# Minibinder substitutions against an OmpH family outer membrane protein

The target is an OmpH family outer membrane protein from Bacteroidota.

Target sequence: MKPTVVTLFLFFCLSAVSFGQRFGYIDTQVILEKMPEYQEAEKELDRLAMNWQNEIDQMKKQLDSLKENYQAEEILLTPELKKEYLAEIKLKEDELREFQSNTFGYEGLLFLKRQELMKPIQDKLFKAAEKVAKQKKLSIVFDKAGDLVMLYTDPRHNYTDYVLEELGLGDPADTPR

Starting binder sequence: MSKRKLTEEEIKKIAEEAKDGLEFFRLLIRFYKEGRITAEELFKYFDENYDLFEEYFEKVWKQ

All structures and binding outcomes here are computed predictions, not measurements.

## Mutant 1: F43E

Where F43E is made, the starting binder's predicted affinity drops. Phe43, in binder helix 3, rests against target Leu109, Leu112 and Lys113, whereas the glutamate mutant cannot be placed reliably. A carboxylate probably suits this largely nonpolar patch poorly, despite the nearby lysine. The starting binder remains the template, the best design so far.

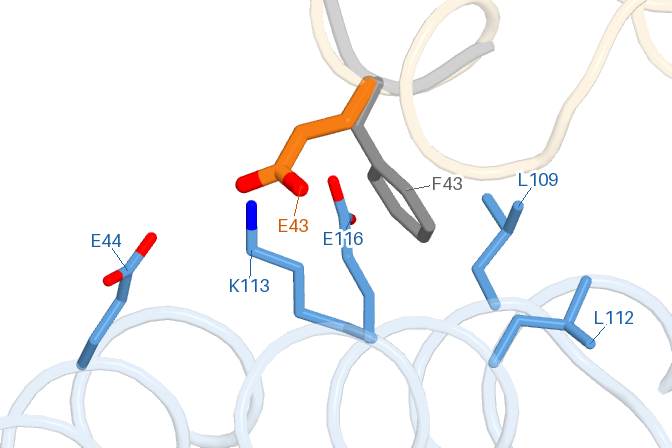
F43E laid onto the earlier pose, with the old side chain gray, the new one orange, and target residues including Leu109, Leu112 and Lys113 blue. In every panel, a dashed line is a polar contact in that particular model; the text follows the consensus of the predictions, so the two can differ.

## Mutant 2: E40K

E40K likely favors complex formation. This helix 3 position only grazes target Glu116 with either side chain, so direct contacts do not explain the gain. Replacing a negative charge with a positive one near that glutamate may help at longer range. E40K joins the template.

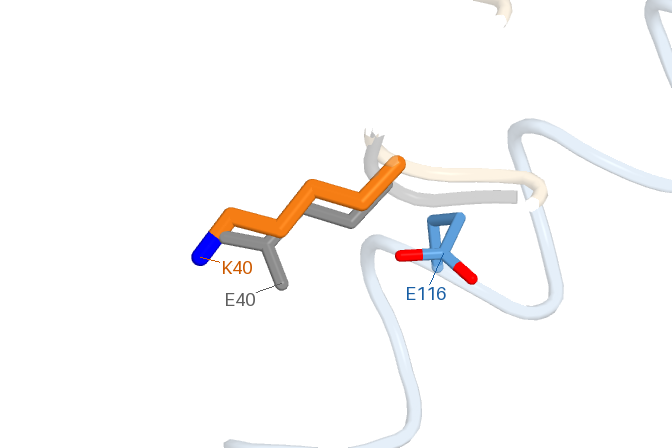
E40K beside target Glu116.

## Mutant 3: F25M

Predicted consequence of F25M: greatly strengthened binding. Phe25, in binder helix 2, has no consistent contact with the target, while methionine nestles against target Phe99, Asn102 and Leu109. Binder Leu22 also gains packing with target Glu98 and Phe99.

A flexible, unbranched side chain seems to fit where the rigid ring cannot. The gain comes even though target Glu95 loses its hydrogen bond to binder Trp61 and now lies near the like charge of binder Asp20. F25M is carried forward with E40K.

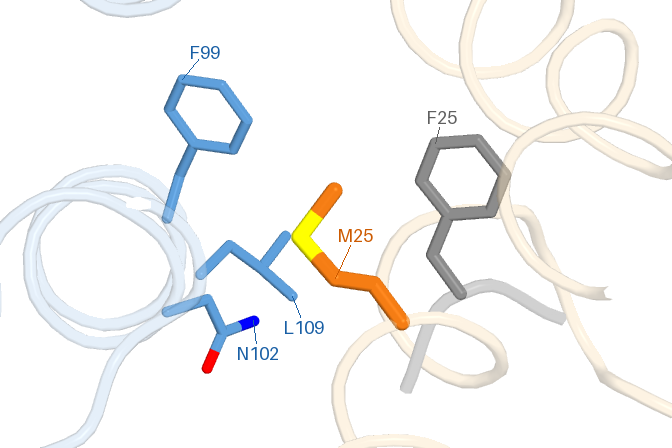
F25M with target Phe99, Asn102 and Leu109.

## Mutant 4: W61Y

According to the prediction, the W61Y mutant binds far worse than the template. Trp61, late in binder helix 3, lies against target Met59, Gln62, Lys92 and Leu96. Tyrosine adds a hydrogen bond to target Glu95 but gives up Leu96 and a backbone hydrogen bond to Gln62. Among other shifts, the backbone hydrogen bond of binder Val60 moves from target Lys92 to Gln62. The new bonds apparently cannot replace the broader indole surface, so Trp61 stays.

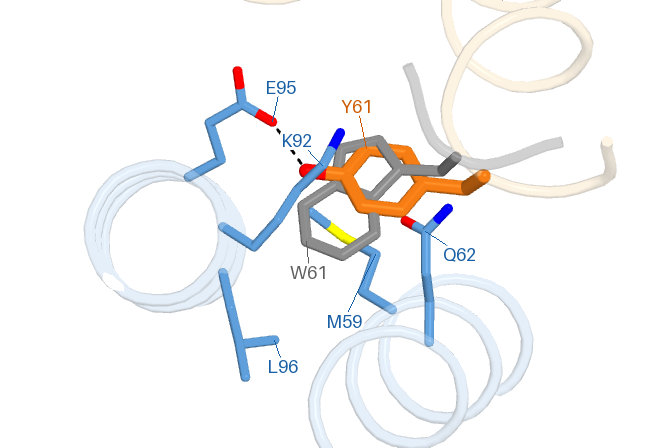
W61Y with target Met59, Gln62, Lys92, Glu95 and Leu96.

## Mutant 5: L22G

The modelled interaction of the L22G mutant is much weaker than the template's. Leu22, in binder helix 2, covers target Glu95, Glu98 and Phe99. With glycine the binder docks differently, and the position merely brushes target Glu55. Losing the side chain removes packing and may also loosen the helix. Leu22 is kept.

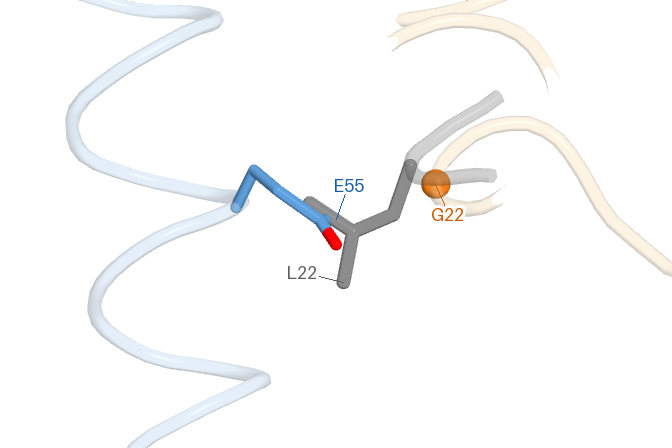
L22G near target Glu55, with the old binder laid onto the new pose.

## Mutant 6: W61S

With W61S in place, the binder is expected to hold the target far more loosely. Tryptophan's contacts with target Met59, Gln62, Lys92 and Leu96 give way to a complex of uncertain geometry. Serine is presumably too short and polar to span that surface. The template is unchanged.

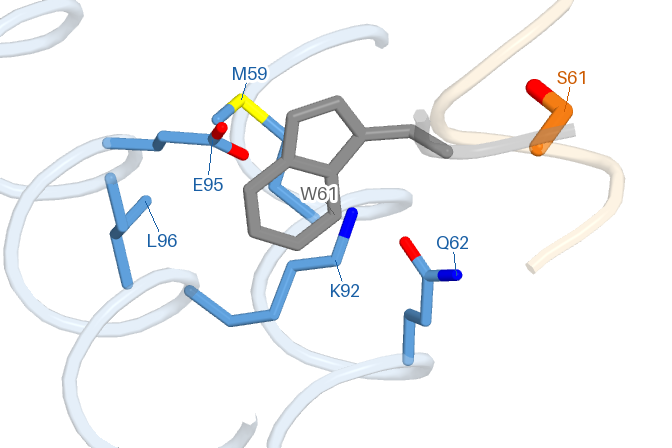
W61S with target Met59, Gln62, Lys92 and Leu96.

## Mutant 7: F46L

Where F46L is made, the binder's computed affinity climbs. Both side chains at this helix 3 position touch target Leu109. The new contact is one turn along the helix, where binder Tyr50 gains a hydrogen bond to target Trp52. The smaller leucine may preserve the nonpolar contact while letting its neighbor settle. The template now carries F25M, E40K and F46L.

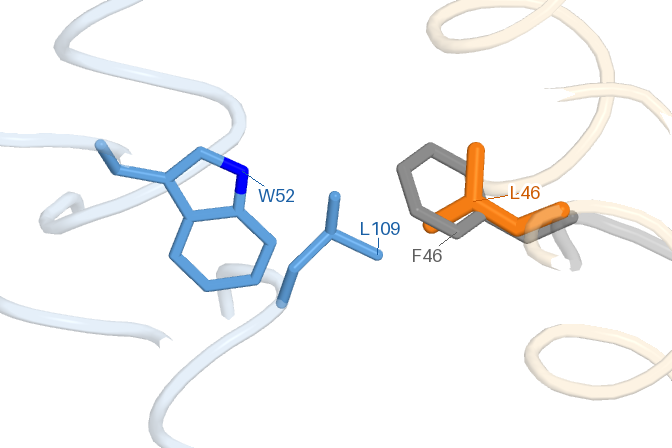
F46L with target Trp52 and Leu109.

## Mutant 8: M25S

M25S is predicted to strongly disfavor complex formation. Serine hydrogen-bonds to target Asn102 but surrenders methionine's packing across Phe99, Asn102 and Leu109. Binder Tyr50 also loses its bond to target Trp52, and binder Phe57 leaves target Gln58. A polar contact seems poor compensation for leaving this space unfilled. Met25 stays.

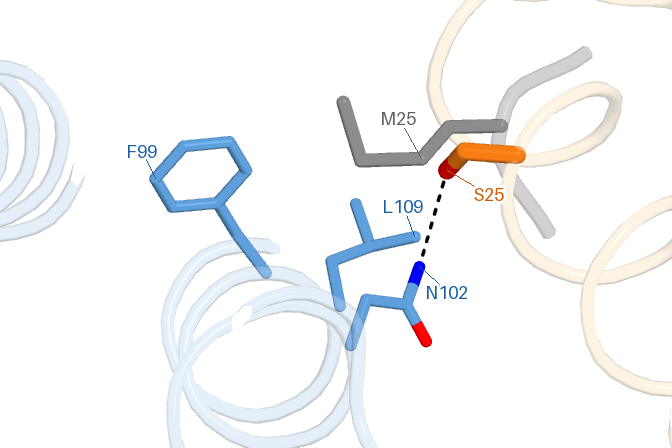
M25S with target Phe99, Asn102 and Leu109.

## Mutant 9: W61F

Modelled consequence of W61F: sharply weakened binding. Phenylalanine still meets target Met59, Gln62 and Lys92, and makes a backbone hydrogen bond to Gln62 that the current template lacks. However, it misses target Leu96, and the bond from binder Tyr50 to target Trp52 disappears. Aromatic character alone appears insufficient without tryptophan's reach. The substitution is dropped.

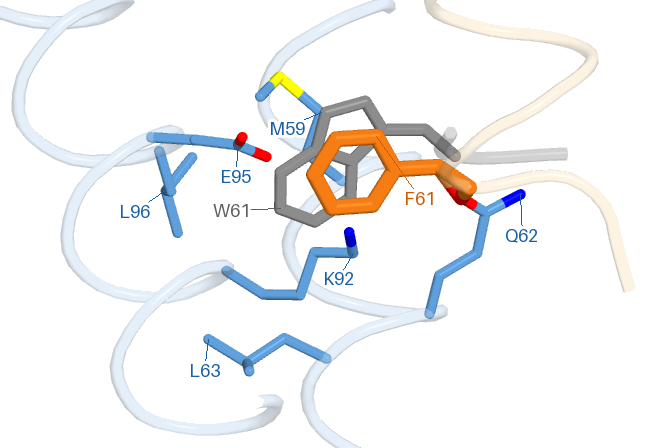
W61F with target Met59, Gln62, Leu63, Lys92 and Leu96.

## Mutant 10: W61Y with Leu46 present

According to the prediction, W61Y also binds far worse than the template that includes F46L. Tyrosine again trades target Leu96 for a hydrogen bond to Glu95. Binder Leu22 loses its packing with target Glu98, binder Met25 its packing with target Asn102, and binder Val60 its backbone bond to target Lys92. Both single-ring replacements miss Leu96, which suggests that this contact matters. Trp61 is retained.

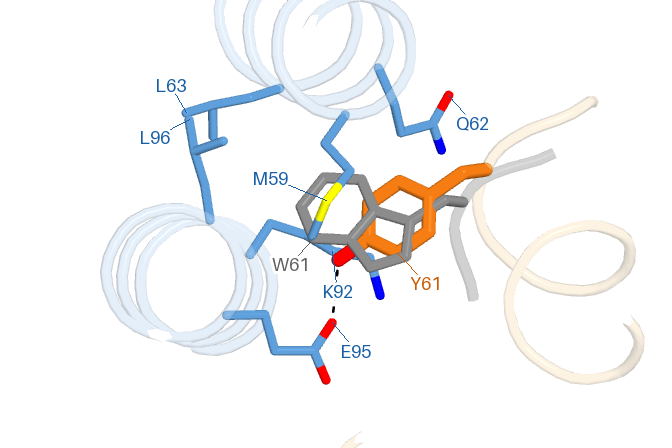
W61Y with target Met59, Gln62, Leu63, Lys92, Glu95 and Leu96.

## Mutant 11: W61Q

The predicted interaction of the W61Q mutant loses a great deal of strength against the template. Tryptophan bridges target Met59, Gln62, Lys92 and Leu96, but glutamine yields no dependable arrangement from which to read contacts. Its amide can donate a hydrogen bond, as indole can, yet probably offers too little nonpolar surface. The template stands.

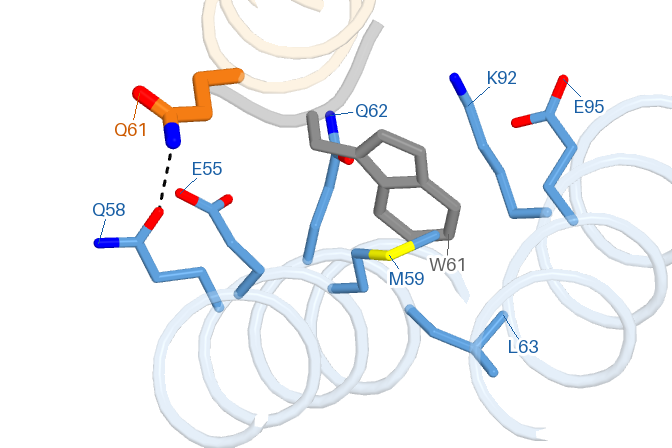
W61Q with target Met59, Gln62, Lys92 and Glu95.

## Mutant 12: M25H

Once M25H is introduced, the binder is expected to bind more loosely. Histidine only skims target Phe99 and Asn102, where methionine packs against both and reaches Leu109. Binder Tyr50 loses its bond to target Trp52 as well. As with the original phenylalanine, a rigid ring may fit this site poorly. Methionine is kept.

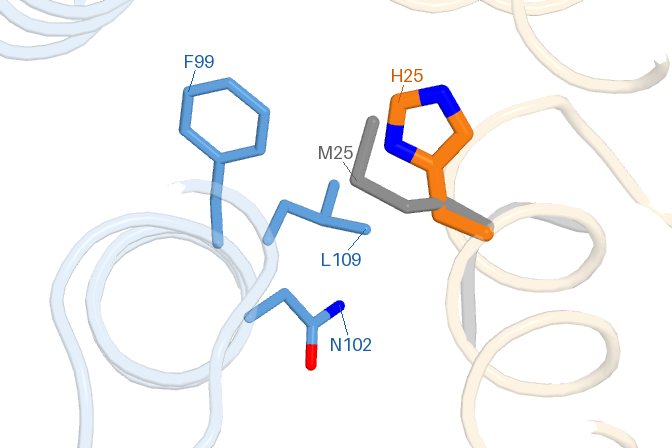
M25H with target Phe99, Asn102 and Leu109.

## Mutant 13: Y56K

Where Y56K is made, predicted affinity falls steeply. Tyr56, in binder helix 3, both leans on target Glu95 and hydrogen-bonds to it. Lysine could in principle pair with that glutamate, but the mutant has no well-defined binding mode. The ring's packing and the placement of its hydroxyl may matter more than an opposite charge. Tyr56 remains.

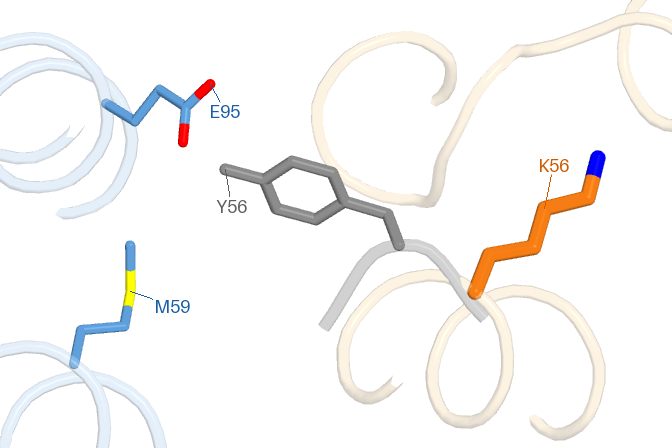
Y56K with target Met59 and Glu95.

## Mutant 14: M25L

M25L likely disfavors complex formation by a wide margin. Leucine keeps target Phe99 and Leu109 but loses Asn102. Farther away, binder Tyr50 loses its bond to target Trp52, and binder Trp61 comes off target Leu96. Hydrophobicity alone seems inadequate: the shorter, branched side chain may shift how the binder sits. Met25 stays in the template.

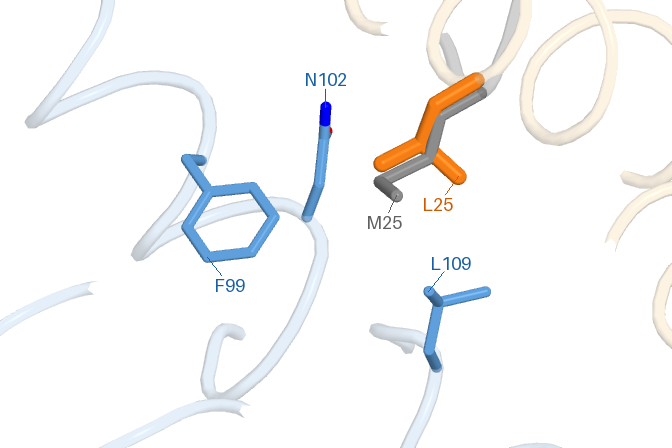
M25L with target Phe99, Asn102 and Leu109.

## Mutant 15: L42D

Computed consequence of L42D: much weaker binding. Leu42, in binder helix 3, sits against target Leu109, and the aspartate mutant finds no trustworthy placement. As with F43E, burying a negative charge against this leucine is probably costly, and aspartate is also a poor helix former. Leu42 is retained.

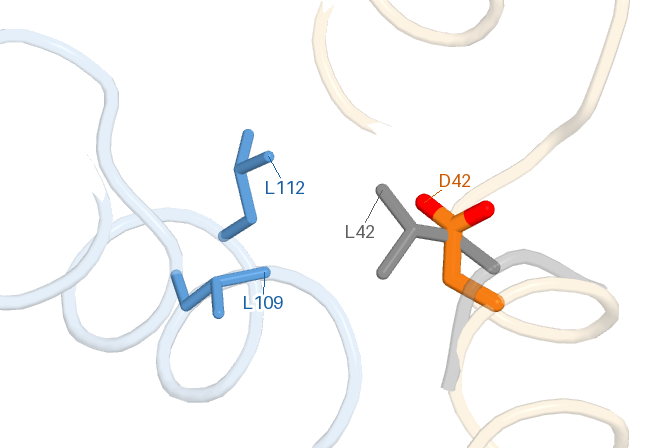
L42D laid onto the earlier pose, with target Leu109 and Leu112.

## Mutant 16: L22G with Leu46 present

According to the prediction, L22G again binds far worse than the template, which now includes F46L. The side chain that meets target Glu95, Glu98 and Phe99 is gone, and this time the binder's position is unresolved. F46L does not appear to make that packing dispensable. The substitution is set aside.

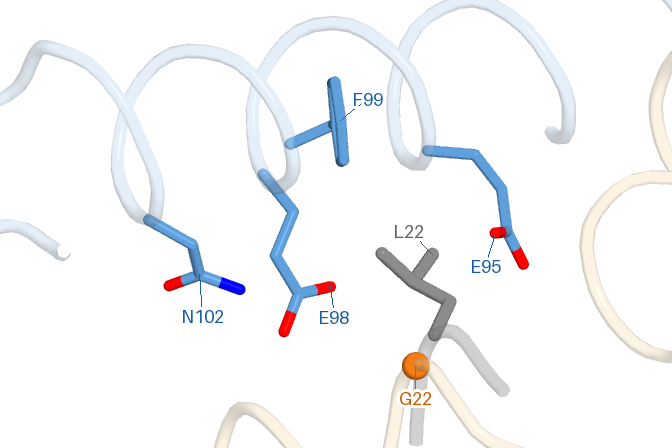
L22G with target Glu95, Glu98, Phe99 and Asn102.

## Mutant 17: Y50W

The modelled interaction of the Y50W mutant loses strength against the template. Tyr50, in binder helix 3, hydrogen-bonds to target Trp52, whereas tryptophan makes only glancing contact there. The larger ring lacks tyrosine's hydroxyl and seems to add no useful packing in return. Tyr50 stays.

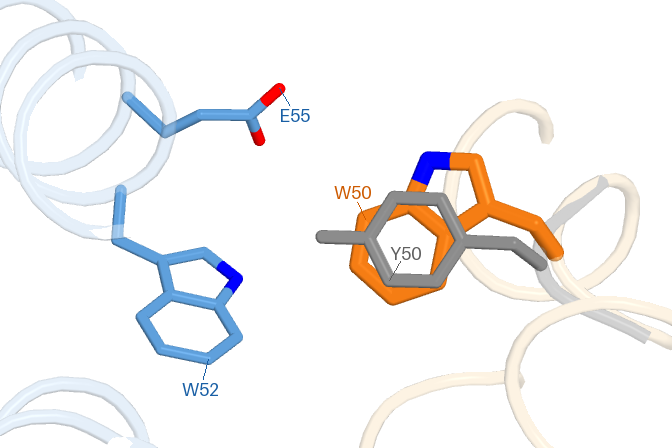
Y50W with target Trp52 and Glu55.

## Final design: F25M, E40K and F46L

The best design is mutant 7, which has a confidently modelled interface and is predicted to bind far better than the starting binder.

Final sequence: MSKRKLTEEEIKKIAEEAKDGLEFMRLLIRFYKEGRITAKELFKYLDENYDLFEEYFEKVWKQ

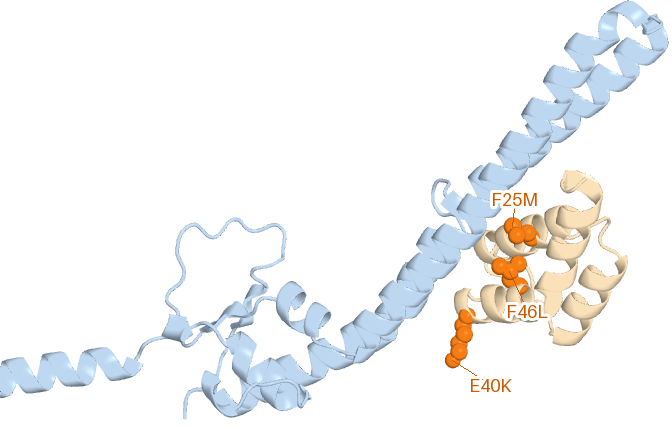
The whole final complex, with the target pale blue, the binder pale orange, and binder Met25, Lys40 and Leu46 as orange spheres.

## What this target wants from a binder

The predictions favor nonpolar cover over target Leu109 and Leu112, supplied by binder Ile29, Tyr32, Leu42, Phe43 and Leu46. Leucine is preferred to phenylalanine at binder position 46, and lysine to glutamate at peripheral position 40, near target Glu116.

In binder helix 2, they favor Leu22 against target Glu95, Glu98 and Phe99, and a long, flexible Met25 spanning target Phe99, Asn102 and Leu109. Binder Arg26 forms a salt bridge with target Glu98, though no mutant tests its value.

Along binder helix 3, they favor particular aromatics: Tyr50 bonding to target Trp52, Tyr56 engaging target Glu95, and Trp61 reaching from target Met59 to Leu96.

The changes to avoid, on these predictions, are acidic side chains at binder positions 42 and 43, glycine at 22, short, branched or ring-bearing side chains at 25, tryptophan at 50, lysine at 56, and smaller replacements for Trp61. At positions 25 and 61, a new hydrogen bond does not appear to repay lost packing.